Single substitutions in a minibinder against a Shewanella substrate-binding protein

The surface this binder covers is a patch of loops and neighbouring helices on a transporter substrate-binding domain-containing protein from Shewanella. Several prolines and an isoleucine give the patch its nonpolar character, and threonines, asparagines and acidic residues lie among them. The binder, an 89-residue minibinder, lays its first and third helices across this surface. All structures here are computed models, and every statement about binding is a prediction drawn from them rather than a measurement.

The target sequence, which may be one domain of the full protein, is: MSQQTVAEGYHFVGVEGSSIQNIGKLVFQQLCIEQQLNCDVEMLPAPRAERSMVASQAVGEVMRVWSYGEEHPTFIRVPTSYYSVKTAVYVRTGSNINVQTSADLKGLTIGVLEGVKHSQNLAIEAKSVIKASTPEQLVNLLTRKRVDAIVSSYVDGKATIAAMNADKTVELSAVTDTHPVYIYIHPNHAELAPIIDNTINKLMASGEMNNIILEAESNSF

The starting binder is: MSQQEIDRKKIEAMAELAAAIKKVDESTKDALLNRVKSIGQKYLDSGLPKQGSQLYSNALAVAEDFAPPEFVEELKKLWEDFKKKVAAQ

Here is the predicted structure of the unmutated complex.
């Protein structure tokens, strides 16, 4: 005699240690509420989140840039973007290093956070790259003069600098790029992609998505 | 047609195909293979070879987890044929 199981849960992943990823988690959780889906979101180091998708252990990821789908053609990008990540370059105050575009990174040693694609993509132009495991390590590379500049998301960099009381030592050089971000679905759960996409479009059309995003931002900084 | 509209139609088609692949059996195998081939050909005829390649790649990923081995092998053959058609353009 088979037992009736409780409604299945959908295991999603996000990248730990990022205020922007936490925004993605909170927005995604609200999408699941709108659809009465039982979802959990596990926040993992970026390489582990990626591996959980490759190993068919996660149903999806809450937030990745467009190019992630080019690296993983089998992952299904939900086509409506719900948020954007700004790529930012931070330098030491008074260093005379001025970065406005990726071309200005030539000749520099650059710090990036491991597994964050938009930052690693920008850093391709750099002379050398040092990868940090945590946002705090990334800022420390800069304040300890191990790198000439660091690349992160604008909001993560700003929040980490503030939390470390480094705002007089570290300053923004530029926002170099703005990248729409997307939910990605494992192909074994392809049926979720149109459901999630329709929910995003509905909430955007009604204006409710803006309120969801503002609440998620308020709870992530 | 906008890129967002193309992407929306792609995820709708993939959702329908994934459901069919998960249920494939001997009586539905040939019809499903022909359906995949037809959708891929429509992408190719519409100048969308990347969307066709994505269709086959995603269909194979689902089939490897849920479908009989002979369906997987037939699908691989269809994808190789599709790749040849793309290269001939």
């Amino acid at each position: 005699m088979s037992q009736q199981t409780v409604a299945e849960g959908y295991h999603f992943v996000g990248v730990e240690g990022s205020s922007i990823q936490n925004i993605g988690k909170l927005v995604f959780q609200q999408l699941c509420i709108e659809q009465q889906l039982n979802c959990d979101v596990e926040m993992l180091p970026a390489p582990r989140a990626e591996r959980s998708m490759v190993a068919s252990q996660a149903v999806g990821e809450v937030m990745r840039v467009w190019s992630y789908g080019e690296e993983h053609p089998t992952f299904i990008r939900v086509p409506t973007s719900y948020y954007s990540v700004k790529t930012a370059v931070y330098v030491r105050t008074g260093s005379n290093i001025n970065v406005q575009t990726s071309a200005d990174l030539k000749g520099l040693t650059i710090g990036v956070l491991e597994g964050v694609k938009h930052s690693q993509n920008l850093a391709i132009e750099a002379k050398s790259v040092i990868k940090a495991s945590t946002p705090e390590q990334l800022v420390n590379l800069l304040t300890r003069k191990r790198v000439d500049a660091i690349v992160s998301s604008y909001v993560d960099g700003k929040a980490t600098i503030a939390a470390m009381n480094a705002d007089k030592t570290v300053e923004l050089s530029a926002v170099t790029d703005t990248h729409p971000v997307y939910i990605y679905i494992h192909p074994n759960h392809a049926e979720l992609a149109p459901i999630i996409d329709n929910t995003i479009n509905k909430l955007m059309a009604s204006g409710e998505m803006n309120n969801i995003i503002l609440e998620a931002e308020s709870n992530s900084f | 047609m906008s890129q967002q509209e193309i992407d929306r139609k792609k995820i709708e088609a993939m959702a329908e195909l994934a459901a069919a692949i998960k249920k494939v059996d001997e009586s539905t195998k040939d019809a499903l293979l022909n359906r995949v081939k037809s959708i891929g050909q429509k992408y190719l005829d519409s100048g969308l070879p990347k969307q066709g390649s994505q269709l086959y790649s995603n269909a194979l990923a689902v089939a490897e987890d849920f479908a009989p081995p002979e369906f997987v092998e037939e699908l691989k053959k269809l994808w190789e044929d599709f790749k040849k058609k793309v290269a001939a353009q």

Each round makes one substitution in the parent sequence, meaning the best binder so far, and compares the variant with that parent.

Round 1 tests Arg8Gln, and the variant is thought to leave the binder far less able to bind the target. In the parent, Arg8 reaches from the first helix to form a salt bridge with target Asp197. Glutamine can still donate hydrogen bonds, but it is shorter and has no charge to pair with a carboxylate. The variant cannot be placed reliably on the target, so its contacts are unknown, though the missing ion pair is a plausible cause. The parent is kept.

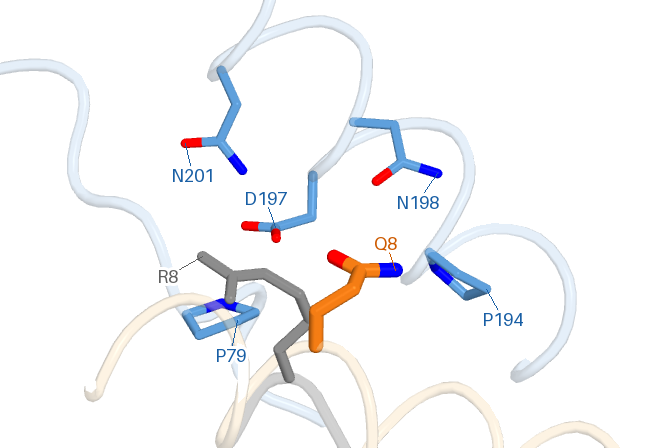
Arg8Gln near target Pro194, Asp197 and Asn198, with the old side chain in gray, the new one in orange and target residues in blue. Dashes in these pictures mark polar contacts in a single prediction; the text counts only contacts that most of the models share.

In round 2, Val62Ser makes predicted binding much weaker. Val62, on the binder's third helix, rests against target Pro187. A proline ring offers a small hydrocarbon surface that suits valine's methyl groups, whereas serine is smaller and brings a hydroxyl that needs a polar partner. No dependable complex emerges, perhaps because that nonpolar fit is gone, and valine stays.

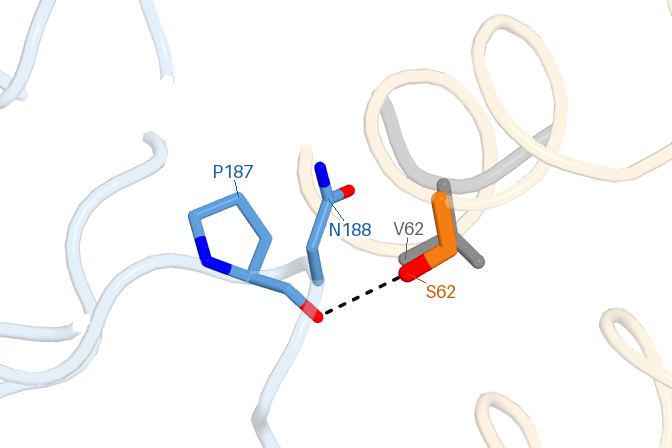
Val62Ser beside target Pro187 and Asn188.

Round 3 brings Phe66Val, which is predicted to be strongly detrimental to binding. The binder's Phe66 lies one turn further along the third helix and packs against target Asn188. Valine is also hydrophobic, but it lacks the reach and broad face of an aromatic ring. The variant's position on the target is uncertain, and the loss suggests that nonpolar character alone is not enough here. Phe66 is retained.

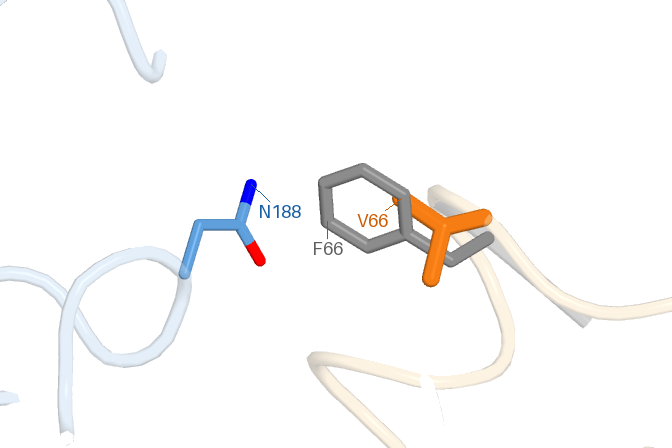
Binder substitution Phe66Val next to target Asn188.

In round 4, the Gln4Asn mutant looks like a step backward in predicted binding. Gln4, near the start of the binder's first helix, hydrogen bonds to target Thr80. Asparagine carries the same amide on a side chain shorter by one methylene, so it may fall short of the threonine. The modelled arrangement is too uncertain to check this, and the parent is unchanged.

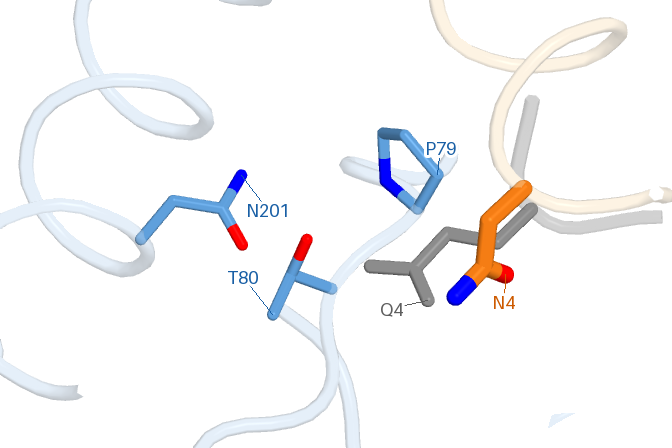
Gln4Asn with target Pro79, Thr80 and Asn201.

Round 5 tries Asp7Asn, which the prediction says strongly disfavors complex formation. Asp7, on the binder's first helix, packs against target Pro79, while the variant has no well-defined placement. Asparagine is almost the same size and shape as aspartate, so packing does not readily explain the loss. The negative charge may matter in a way the contacts do not reveal. The substitution is discarded.

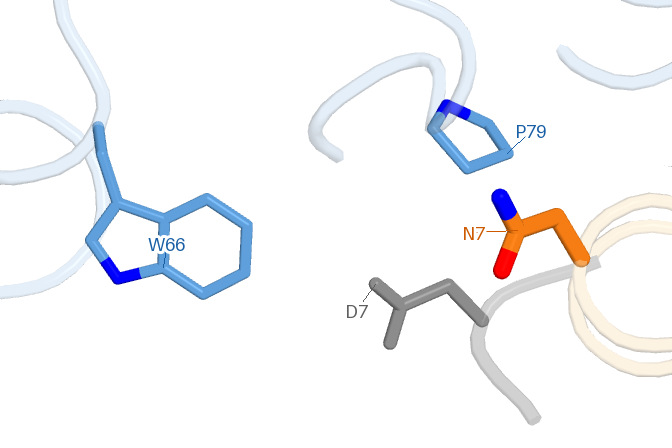
Asp7Asn near target Trp66 and Pro79.

In round 6, the Asp7Ser variant's computed affinity for the target drops sharply. Serine removes the charge and also shortens the side chain that lies against target Pro79, and again the binder finds no convincing position. Both replacements at this site lack the carboxylate, which suggests that the acid itself contributes, perhaps by steadying the binder's own helix. Asp7 remains.

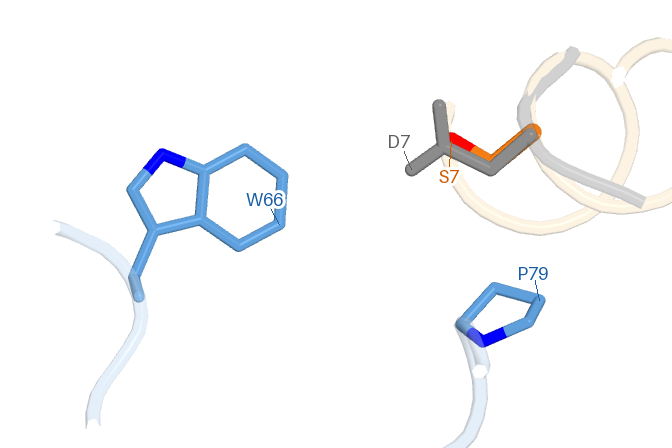
Asp7Ser near target Trp66 and Pro79.

Round 7 tests Tyr43Phe, and this variant is thought to leave the binder better able to bind the target. Position 43 is on the binder's second helix, and neither tyrosine nor phenylalanine makes a lasting contact with the target, so the contacts do not explain the gain. Removing the hydroxyl might improve packing within the binder and so help to position the helices that do touch. The Tyr43Phe variant becomes the parent sequence.

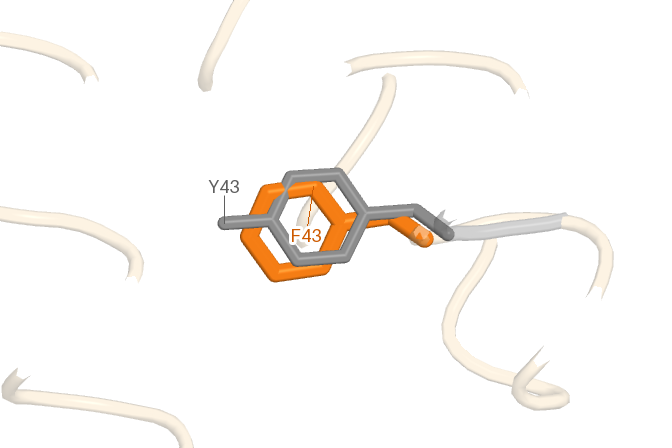
Tyr43Phe, with no target residue close enough to be drawn.

In round 8, Gln54Glu makes predicted binding stronger. In the starting model, Gln54 on the binder's third helix hydrogen bonds to the backbone of target Pro73, but in the current parent it only grazes that residue. Glutamate does no more. Since the shape hardly changes and no new contact appears at this position, the benefit may come from the added charge, although how is unclear. Glu54 is carried forward alongside Phe43.

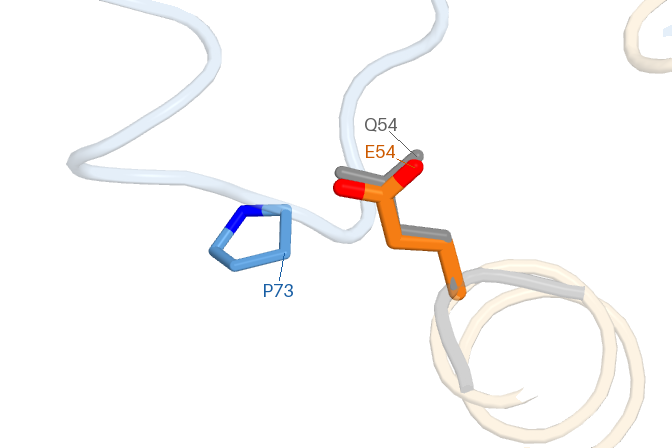
Gln54Glu beside target Pro73.

Round 9 examines Val62Leu, which is expected to be strongly detrimental to binding. Where the binder's valine packs on target Pro187, leucine packs on the neighbouring Asn188 instead. Leucine keeps the nonpolar chemistry, but it is longer and branches further from the backbone. Taken with the serine result, this suggests that the site needs a particular shape against the proline as well as a hydrophobic group. The parent keeps Val62.

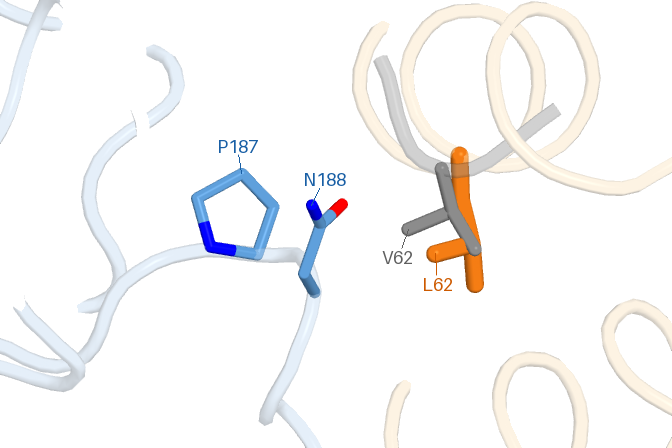
Val62Leu with target Pro187 and Asn188.

In round 10, the Ala15Phe mutant looks like a large step backward in modelled binding. Ala15, on the binder's first helix, sets its methyl group directly against target Pro194. The variant gives no trustworthy complex. Where an alanine already touches the target, a large rigid ring probably has too little room and holds the two helices apart. It is not adopted.

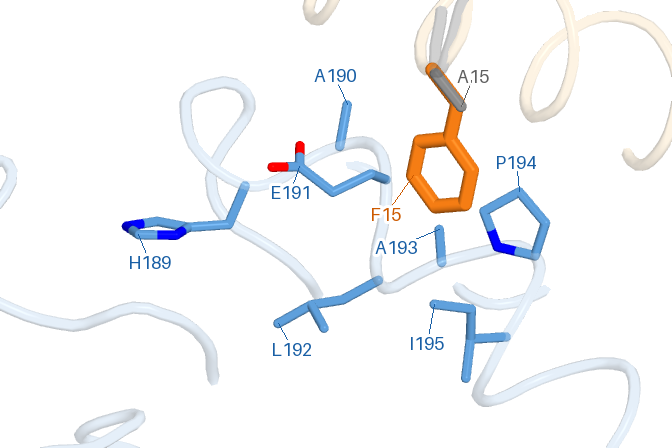
Ala15Phe laid onto the earlier design's pose, with target Ala190, Glu191, Ala193 and Pro194 among the residues drawn.

Round 11 tries Ala15Ile, which likely leaves predicted complex formation about the same. Isoleucine keeps the contact with target Pro194 and extends it to Ala190 and Glu191, so the site appears to accommodate an aliphatic branch more easily than an aromatic ring. Elsewhere, binder Asn58 gains a hydrogen bond to the backbone of target Pro73, and binder Asp65 gains one to target Ser56. However, binder Ile11 loses touch with target Pro194, and binder Lys22 loses its salt bridge with target Glu191. These gains and losses seem to cancel, and the parent keeps Ala15.

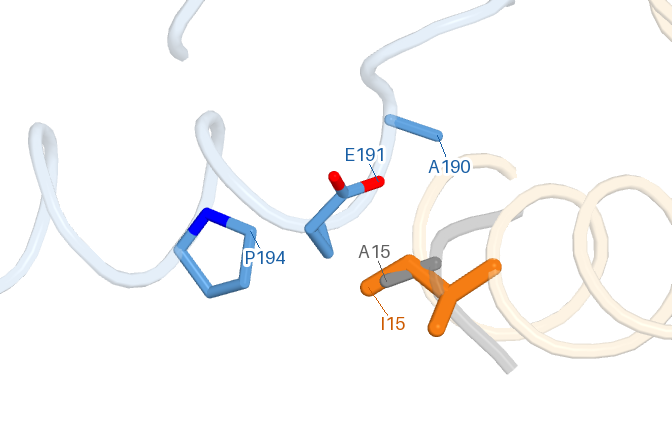
Ala15Ile with target Ala190, Glu191 and Pro194.

In round 12, the Ile11Val variant's computed affinity for the target is roughly maintained. Ile11, on the binder's first helix, sits among target Ile76, Pro79, Ala193 and Pro194, a nonpolar cluster where a loop meets a helix. Valine, one carbon smaller, no longer reaches Ile76 but keeps the other contacts, which appear to be enough. With no clear gain, Ile11 stays.

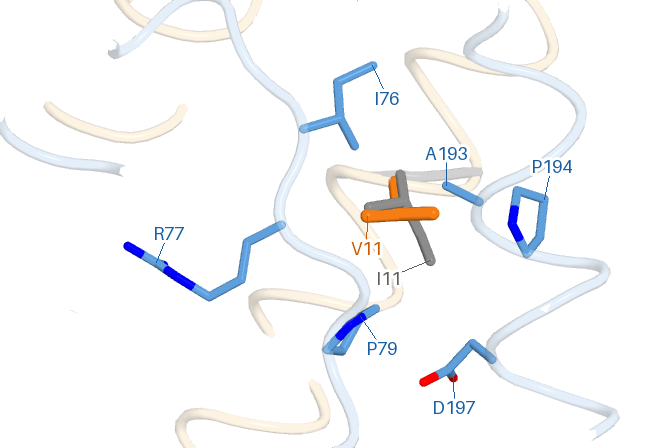
Ile11Val among target Ile76, Pro79, Ala193 and Pro194.

Round 13 tests Val62His, and the variant is thought to leave the binder much less able to bind the target. A flat, polar imidazole replaces the compact group that packs on target Pro187, and the binder can no longer be positioned with confidence. Smaller and polar, larger and nonpolar, and now larger and polar have all fared badly here, which points to a need for both valine's size and its chemistry. The parent stands.

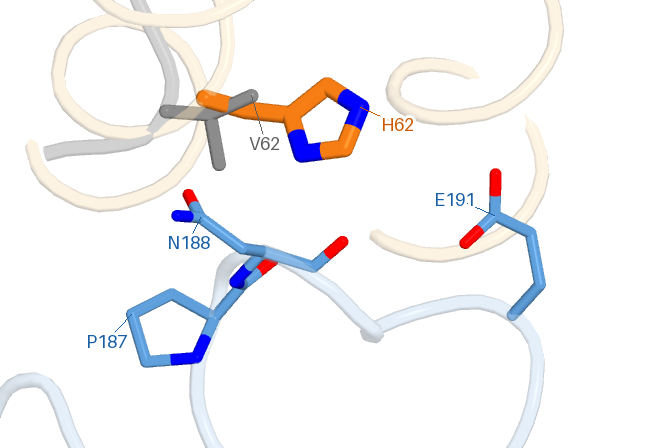
Val62His near target Pro187, Asn188 and Glu191.

In round 14, Ile11Lys makes predicted binding far weaker. The parent's contacts with target Ile76, Pro79, Ala193 and Pro194 give way to an uncertain arrangement. Lysine would bring a long, charged side chain into a nonpolar cluster, where shedding its water is costly, and the nearby target Asp197 apparently does not compensate. Since valine is tolerated, the likely requirement is a branched hydrophobic group. Ile11 is kept.

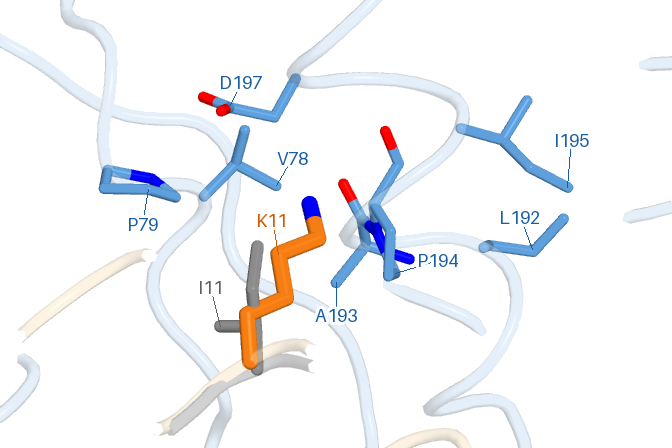
Ile11Lys laid onto the earlier design's pose, with target Pro79, Ala193, Pro194 and Asp197 among the residues drawn.

Round 15 brings Asn58Gln, which is predicted to be beneficial for binding. Asn58, on the binder's third helix, packs on target Thr74. Glutamine keeps that contact, adds packing on Ile76, and hydrogen bonds to the backbone of Pro73 and Phe75. The extra methylene seems to bring the amide within reach of the loop's exposed backbone. Elsewhere, binder Arg8 gains a hydrogen bond to the backbone of target Pro194, binder Lys50 forms a salt bridge with target Glu70, and binder Asp65 hydrogen bonds to target Ser56. Better seating of both helices may therefore contribute. Gln58 is carried forward.

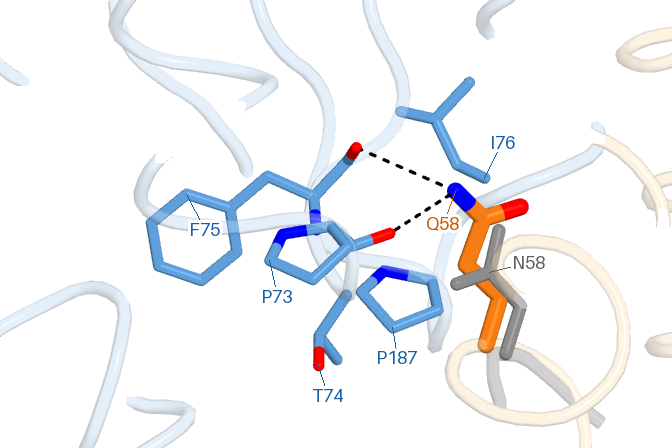
Asn58Gln with target Pro73, Thr74, Phe75 and Ile76.

The best design overall is Tyr43Phe/Gln54Glu/Asn58Gln. Its modelled interface is well defined, and it is predicted to bind far better than the starting binder.

Its sequence is: MSQQEIDRKKIEAMAELAAAIKKVDESTKDALLNRVKSIGQKFLDSGLPKQGSELYSQALAVAEDFAPPEFVEELKKLWEDFKKKVAAQ

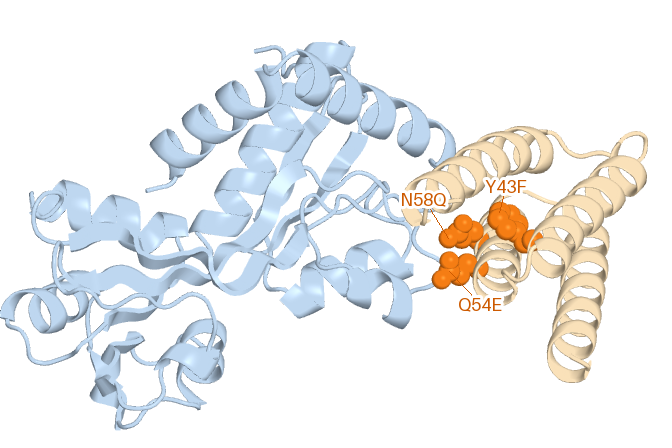
The final complex, with the target in pale blue, the binder in pale orange and the side chains that differ from the start as orange spheres.

For this target, the predictions favor close nonpolar fits against the prolines, surrounded by polar side chains of the right length and charge. On the binder's first helix, that means isoleucine or valine at position 11 against target Pro79, Ala193 and Pro194, and alanine or isoleucine at position 15 against Pro194. Around them, the models favor Arg8 paired with target Asp197, Gln4 reaching target Thr80, and Asp7 beside target Pro79.

On the binder's third helix, the predictions favor Val62 on target Pro187, the ring of Phe66 on target Asn188, and Gln58 bonding to the target backbone at Pro73 and Phe75. Glu54, and Phe43 on the second helix, are also preferred, for reasons the contacts do not show. The changes to avoid in the binder are shortening Gln4 or Phe66, neutralizing Asp7 or Arg8, putting a positive charge at position 11 or an aromatic ring at position 15, and altering the size or polarity of Val62.